The surface we are looking at runs along helices and their neighbouring loops, and it offers a binder both exposed hydrophobic side chains and charged ones. It belongs to a LexA repressor DNA-binding domain-containing protein from a Deltaproteobacteria bacterium, and our binder is a nanobody. Every structure and binding outcome here comes from computation, not measurement.

The target sequence: MKGSESTELKVLPPLTKRQAECLTYLFDYFSERRYYPTQREITRQMNLKTNSAATFLEPLYRKGYLKKEPGRSRNINLTTSALEKLRLMGKIKKG

The starting nanobody: QVQLVESGGGLVRPGGSLRLSCAASGSISIFYILGWYRQAPGKQRELVARIKVDGDIKYADSVKGRFTISRDNAKNAVYLQMNSLKPEDTAVYYCNALDVNDGIKDYWGQGTQVTVSS

A model of the two together, with the target as the first chain:
């Protein structure tokens, strides 16, 4: 029996413009650093006041764009469906 | 299950040169980003240079003009030519490949030591 995560893409609830900006930031940050930003870095990037990163992270988890992944920095990773959303937005370039 | 193996590290005097090679066990043409990272003792791992699938290249500010990243898809290899080496370049250098075609998968080599010392 295979205990792996499904490779099927799911249709996820839509993101607000600001939520999509946050998702893009997470992907770009990880693509360069190979770890995810701190909540403080997210707050600064999104031009928010203190304790505001959860405003974006919580909906991204709830809508299925992020998952908890022990062993990853900040216990975060993007889902396969998030990558597809980023491709549709033109944020993952083709070679 | 791509495996990456670095080679070409060693001890060199300041001002010297080294060429690092990274051999992949499979095709490298599919990776979104290929890159070199380094980590000195007590420091966080940092990007040195990377090539994206569209050909875009980025270098850390500290190595611009001295280091050159390149790839050879036919040989499944990535290279880092390091010129004008300085003591602050001393670190373990890691090859990395990022695949985003089916989830995020990043592959790391075991690293090769570069020591720049008188």
């Amino acid at each position: 029996m295979k205990g792996s995560e499904s490779t099927e893409l799911k249709v996820l609830p839509p993101l607000t413009k600001r939520q999509a900006e946050c998702l893009t930031y997470l992907f770009d940050y990880f693509s360069e650093r190979r770890y995810y930003p701190t909540q403080r870095e997210i707050t600064r990037q999104m031009n928010l006041k203190t304790n505001s990163a959860a405003t974006f992270l919580e909906p991204l988890y709830r809508k299925g764009y992020l998952k908890k992944e022990p062993g990853r920095s900040r216990n975060i990773n993007l889902t396969t469906s998030a990558l597809e959303k980023l491709r549709l937005m033109g944020k993952i370039k083709k070679g | 299950q791509v495996q990456l193996v670095e080679s070409g590290g060693g001890l060199v005097r300041p001002g010297g040169s080294l060429r690092l090679s990274c051999a992949a066990s499979g095709s490298i043409s599919i990776f979104y980003i290929l890159g070199w990272y380094r980590q000195a003792p007590g420091k966080q791992r940092e990007l040195v240079a990377r090539i994206k699938v569209d050909g875009d290249i980025k270098y850390a500010d500290s190595v611009k003009g001295r280091f050159t990243i390149s790839r050879d898809n036919a040989k499944n290899a990535v290279y880092l030519q390091m010129n004008s080496l300085k003591p602050e370049d001393t670190a373990v250098y890691y090859c990395n490949a990022l695949d985003v075609n089916d989830g995020i998968k990043d592959y790391w080599g075991q690293g090769t030591q570069v020591t720049v010392s008188s």

We number sequentially along each chain, without an antibody numbering scheme. The target's helices present F27, F30 and L83, along with S31 and the acidic E32. Its loops add I92 and the basic R34, R72 and K93. The nanobody meets these with all three CDR loops and some framework. Mutations are always in the binder, and we compare each variant with the parent, the best design so far.

## I104L/D106E

We begin in CDR3, where I104 rests on target F30 and L83, and D106 forms a salt bridge with target R72. The I104L/D106E change seems to do nothing to predicted binding, so the parent stays. The leucine also reaches target L78, and the glutamate adds target R34, but these conservative swaps bring no net gain.

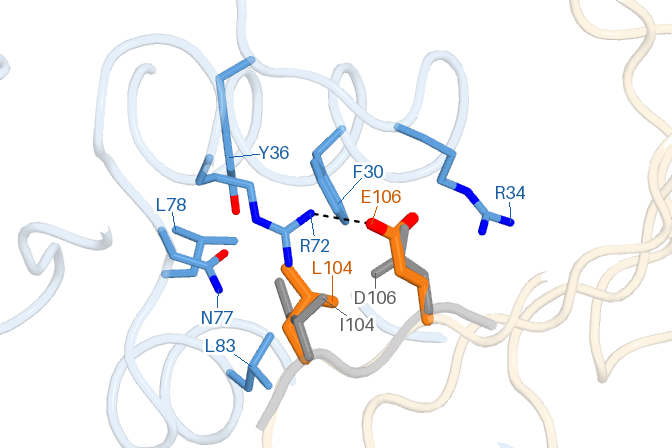
I104L/D106E near target F30, L83, R34 and R72, with old side chains gray, new ones orange and target residues blue. Only one of the repeated predictions is pictured each time, with dashes for its possible hydrogen bonds; the text follows the consensus of the predictions, so the two can differ.

## V100A/G103M

In CDR3, V100 lies against target F27 and hydrogen-bonds through its backbone to target R87, while G103 grazes target T80 and L83. We make V100A/G103M, and the predicted outcome is a steep decline. Alanine keeps the backbone bond but loses F27, and methionine makes only glancing contacts. New backbone bonds nearby do not compensate. Uncovering F27 may be the cost, though either mutation could be responsible.

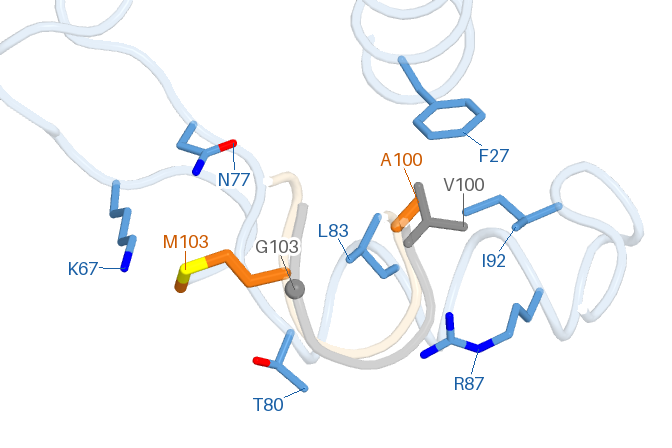
V100A/G103M beside target F27, T80, L83 and R87.

## Y32E/D106S

Y32, in CDR1, sits against target F27, I92 and K93, and D106 pairs with target R72. Should we adopt Y32E/D106S, the target is expected to be held far more weakly. No reliable binding pose emerges. Plausibly, a charge suits that hydrophobic patch poorly, while serine cannot replace the salt bridge.

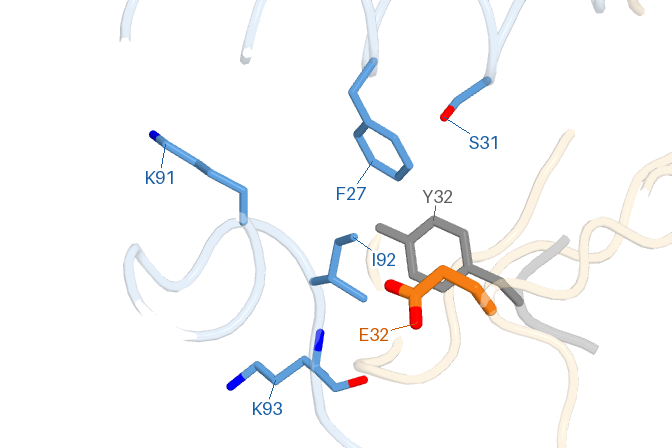
Y32E beside target F27, I92 and K93.

## K52R

K52, in CDR2, makes no lasting contact with the target. Introducing K52R is predicted to raise binding, and this becomes the parent. The arginine lies along target K93, despite their like charges. Binder R50 gains a salt bridge to target E32, and binder D106 one to target R34. Arginine's broad, flat end may supply enough packing to outweigh the repulsion.

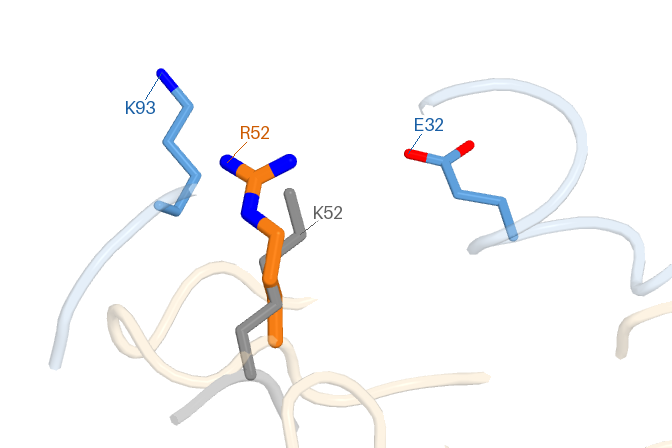
K52R with target E32 and K93.

## V100L/I104V

Back in CDR3, V100 touches target F27, and I104 touches target F30 and L83. The V100L/I104V change seems to help predicted binding, and we carry both mutations forward. Leucine spans target F27, L83 and I92 and keeps the backbone bond to R87. Valine retains its hydrophobic partners and adds a backbone bond to target R72, although the R50 salt bridge is lost. Better filling around position 100 is a likely explanation, but neither mutation is tested alone.

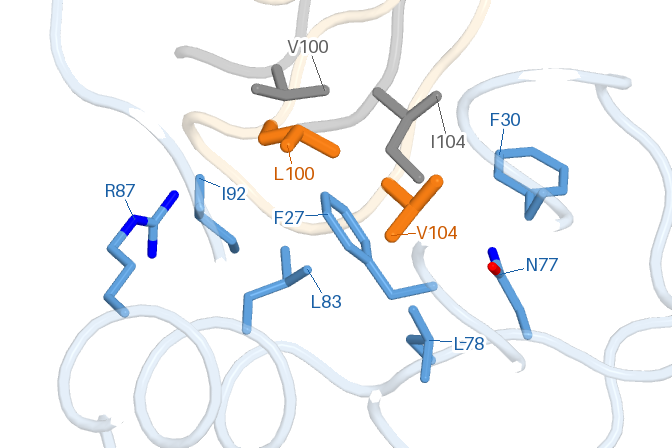
V100L/I104V among target F27, F30, L83 and I92.

## K105L

K105, in CDR3, only brushes target R72. We make K105L, and the modelled outcome is a large decline. Leucine finds no stable partner, binder D106 loses its salt bridge to target R72, and framework Q44 loses its hydrogen bond to target Y35. The lysine's own contact hardly explains this; perhaps it helps position the loop.

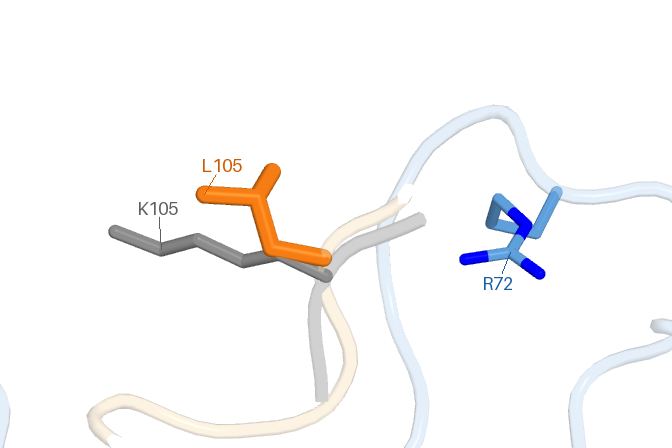
K105L near target R72.

## Y32I/V53Q

Y32 covers target F27, I92 and K93, and in this parent also hydrogen-bonds to the K93 backbone. V53, in CDR2, touches target G95. With Y32I/V53Q adopted, the predicted grip on the target is far weaker, and the complex has no dependable pose. Isoleucine lacks tyrosine's ring and hydroxyl, so hydrophobicity alone may not suffice, though the glutamine could also be to blame.

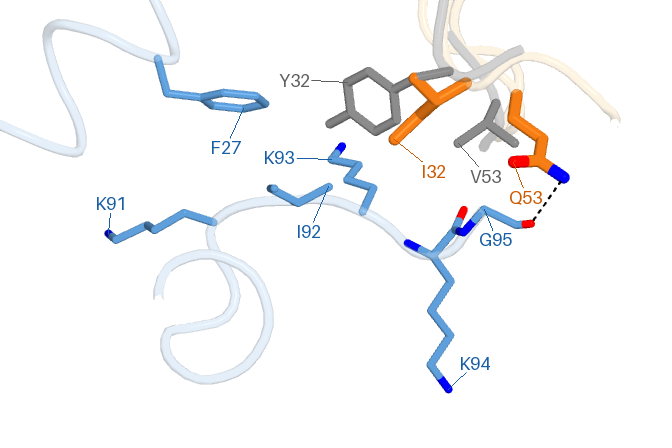
Y32I/V53Q near target F27, I92, K93 and G95.

## R52P/K105G

R52 leans on target K93, and K105 skims target R72. Introducing R52P/K105G sharply lowers predicted binding and leaves the pose uncertain. Proline restricts a backbone and glycine loosens it, so both loops may change shape, besides losing their long basic side chains.

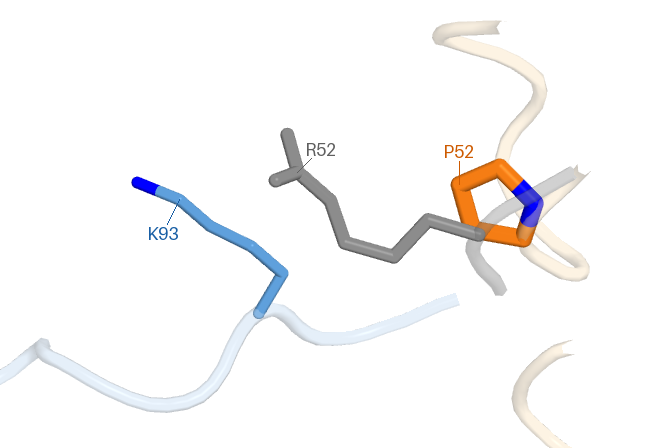
R52P near target K93, with the variant laid onto the parent's pose.

## L98E/V104D

In CDR3, L98 rests against target S31 and R34, and V104 against target F30 and L83. The L98E/V104D change seems to hurt badly in the prediction, and no convincing pose remains. An acid near R34 might sound attractive, but burying charges where hydrophobic side chains sat probably costs too much lost hydration.

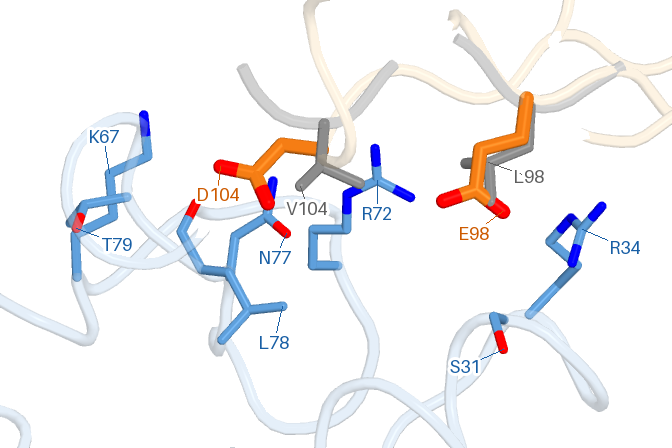
L98E/V104D near target S31, R34 and R72, overlaid on the parent's pose.

## L100F

L100 fits among target F27, L83 and I92. We change it alone, to L100F, and the computed outcome is a steep decline. The ring keeps F27 and L83 but loses I92. Binder D106 also parts from target R72, although R50 regains target E32. The site apparently selects for shape, and a rigid ring may push CDR3 out of place.

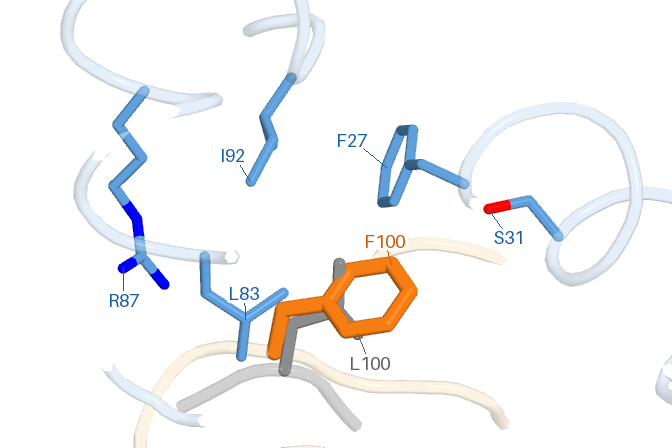
L100F among target F27, L83, R87 and I92.

## Y32Q/K58R

Y32 lies across target F27, I92 and K93, while K58, in CDR2, forms a salt bridge with target E32. Should we adopt Y32Q/K58R, the target is expected to be held much more weakly. Glutamine preserves the hydrogen bond to the K93 backbone but none of the ring's packing. Arginine keeps the salt bridge, so the missing ring is the likelier cause.

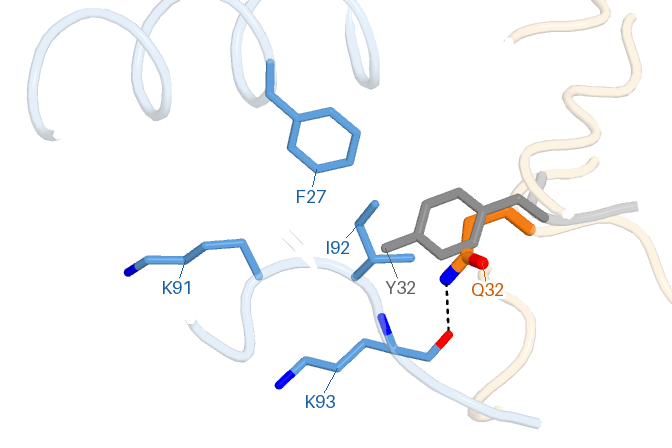
Y32Q beside target F27, I92 and K93.

## I33S/K58R

I33, in CDR1, touches target S31, and K58 pairs with target E32. Introducing I33S/K58R raises predicted binding, giving us a new parent. Serine hydrogen-bonds to target R34. Arginine lies against target E32 and keeps the salt bridge, binder R50 joins it there, and framework Y37 now touches target R33. A small hydroxyl may suit this polar spot better than isoleucine, though the credit cannot be divided. Since K58R is accommodated here, our suspicion of Y32Q grows.

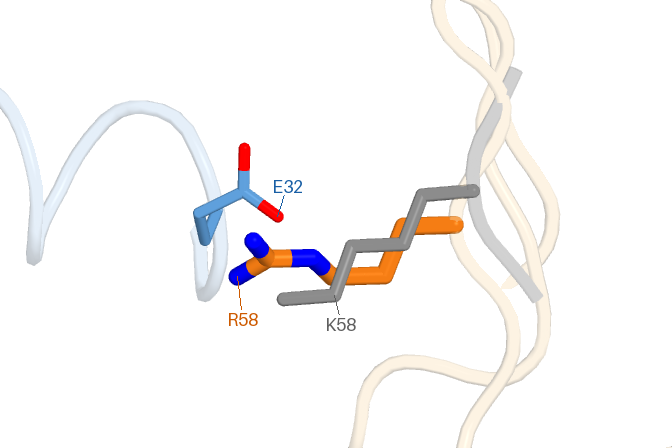
K58R beside target E32.

## R58Y/V104A

R58 now pairs with target E32, and V104 sits on target F30 and L83. The R58Y/V104A change seems to do serious harm to predicted binding, and the binder cannot be placed with confidence. Tyrosine has no positive charge to offer E32, and alanine may be too short for the hydrophobic patch. Either could matter.

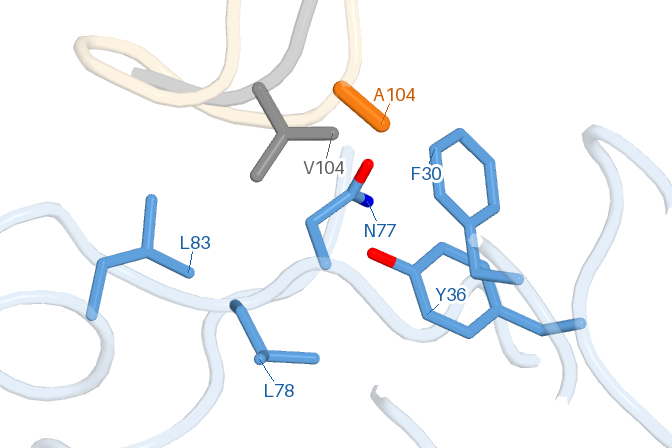
V104A near target F30, L78 and L83.

## R52G

R52 runs alongside target K93, positive next to positive. We make R52G, and the predicted outcome is a large decline. Glycine loses the contact, and binder V53 lets go of target K94. Binder D54 and D56 gain salt bridges to K93, yet these do not rescue it. Arginine's packing, or its support of CDR2, appears to matter more than tidy charge pairing.

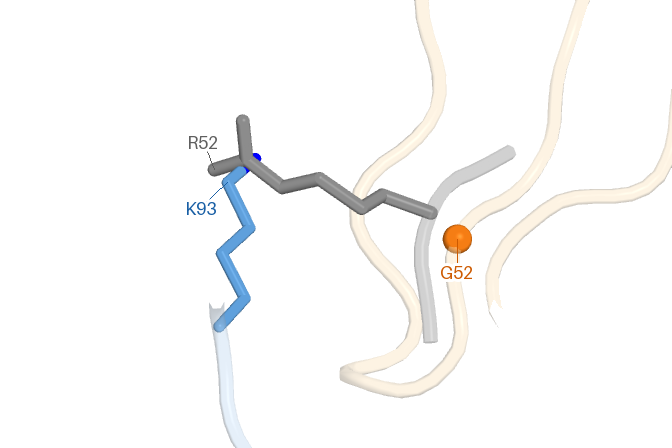
R52G near target K93.

## N96L/L98P

At the base of CDR3, N96 hydrogen-bonds to target R34, and L98 touches target S31 and R34. With N96L/L98P, the modelled hold on the target is far weaker, with no trustworthy pose. Leucine's side chain cannot make that hydrogen bond, and proline may distort the loop.

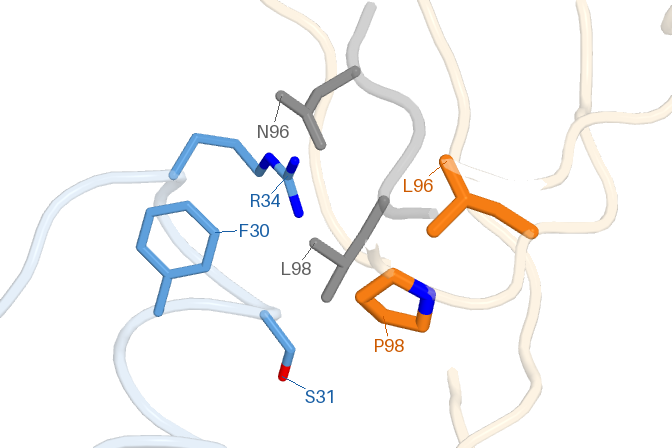
N96L/L98P near target F30, S31 and R34.

## Y32P/S33W

In CDR1, Y32 covers target F27, I92 and K93, and S33 hydrogen-bonds to target R34. Introducing Y32P/S33W greatly lowers predicted binding, and the pose is unresolved. Proline removes the ring and constrains the backbone, while tryptophan probably crowds the space that serine occupied.

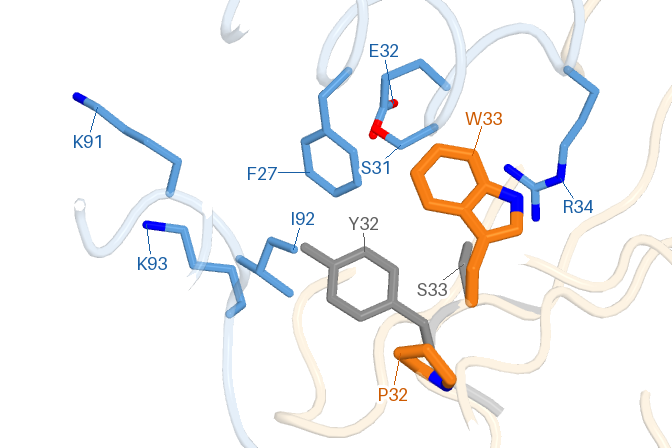
Y32P/S33W near target F27, S31, R34 and I92, superimposed on the parent's pose.

## Y32W/D106Q

Again we take Y32, on target F27, I92 and K93, together with D106, paired with target R72. The Y32W/D106Q change seems to hurt predicted binding, though less severely than the other variants at position 32. Tryptophan keeps F27, I92 and the K93 backbone bond, but trades packing against K93 for target S31. Glutamine touches target R34 and loses the salt bridge. Keeping an aromatic ring may soften the loss, but we cannot separate the two effects.

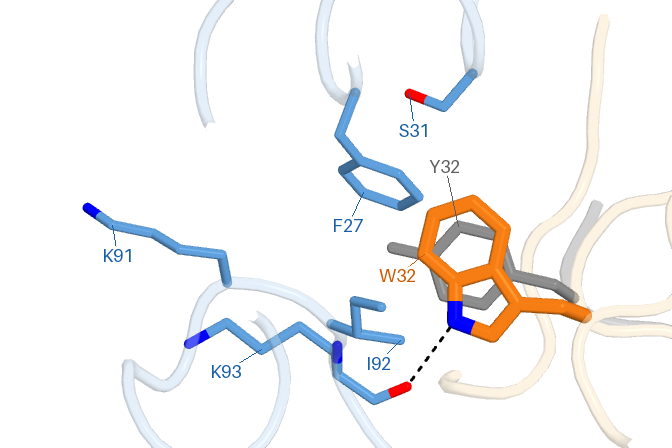
Y32W beside target F27, S31, I92 and K93.

## What the target wants

Our best design carries I33S/K52R/K58R/V100L/I104V. It is predicted to bind far better than the start, with a confidently modelled interface.

Its sequence: QVQLVESGGGLVRPGGSLRLSCAASGSISIFYSLGWYRQAPGKQRELVARIRVDGDIRYADSVKGRFTISRDNAKNAVYLQMNSLKPEDTAVYYCNALDLNDGVKDYWGQGTQVTVSS

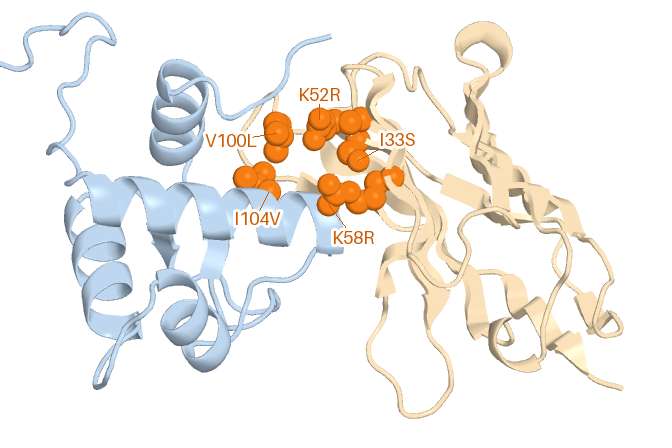
The whole final complex, with the target pale blue, the binder pale orange and the side chains that differ from the start as orange spheres.

The predictions favor covering the target's hydrophobic surface with side chains of the right shape. That means tyrosine at binder position 32 against F27, I92 and K93, leucine at 100 among F27, L83 and I92, and a branched aliphatic residue such as valine at 104 against F30 and L83.

Around that surface they favor polar partners. Target E32 takes the binder's arginines at 50 and 58, and target R72 an acid at 106. Target R34 takes hydrogen bonds from binder S33, Y37 and N96, with L98 and W108 packed alongside, while binder Q44 bonds to target Y35. Many of these preferences rest on paired mutations or on contacts never varied, so they remain tentative.

The clearest warnings come from single mutations: avoid phenylalanine at 100, glycine in place of R52 and leucine in place of K105, however slight that lysine's contact looks. Paired mutations also argue against acids on the hydrophobic patches and prolines at the loop positions tried. Against this target, the predictions favor close fit over simply adding bulk or salt bridges.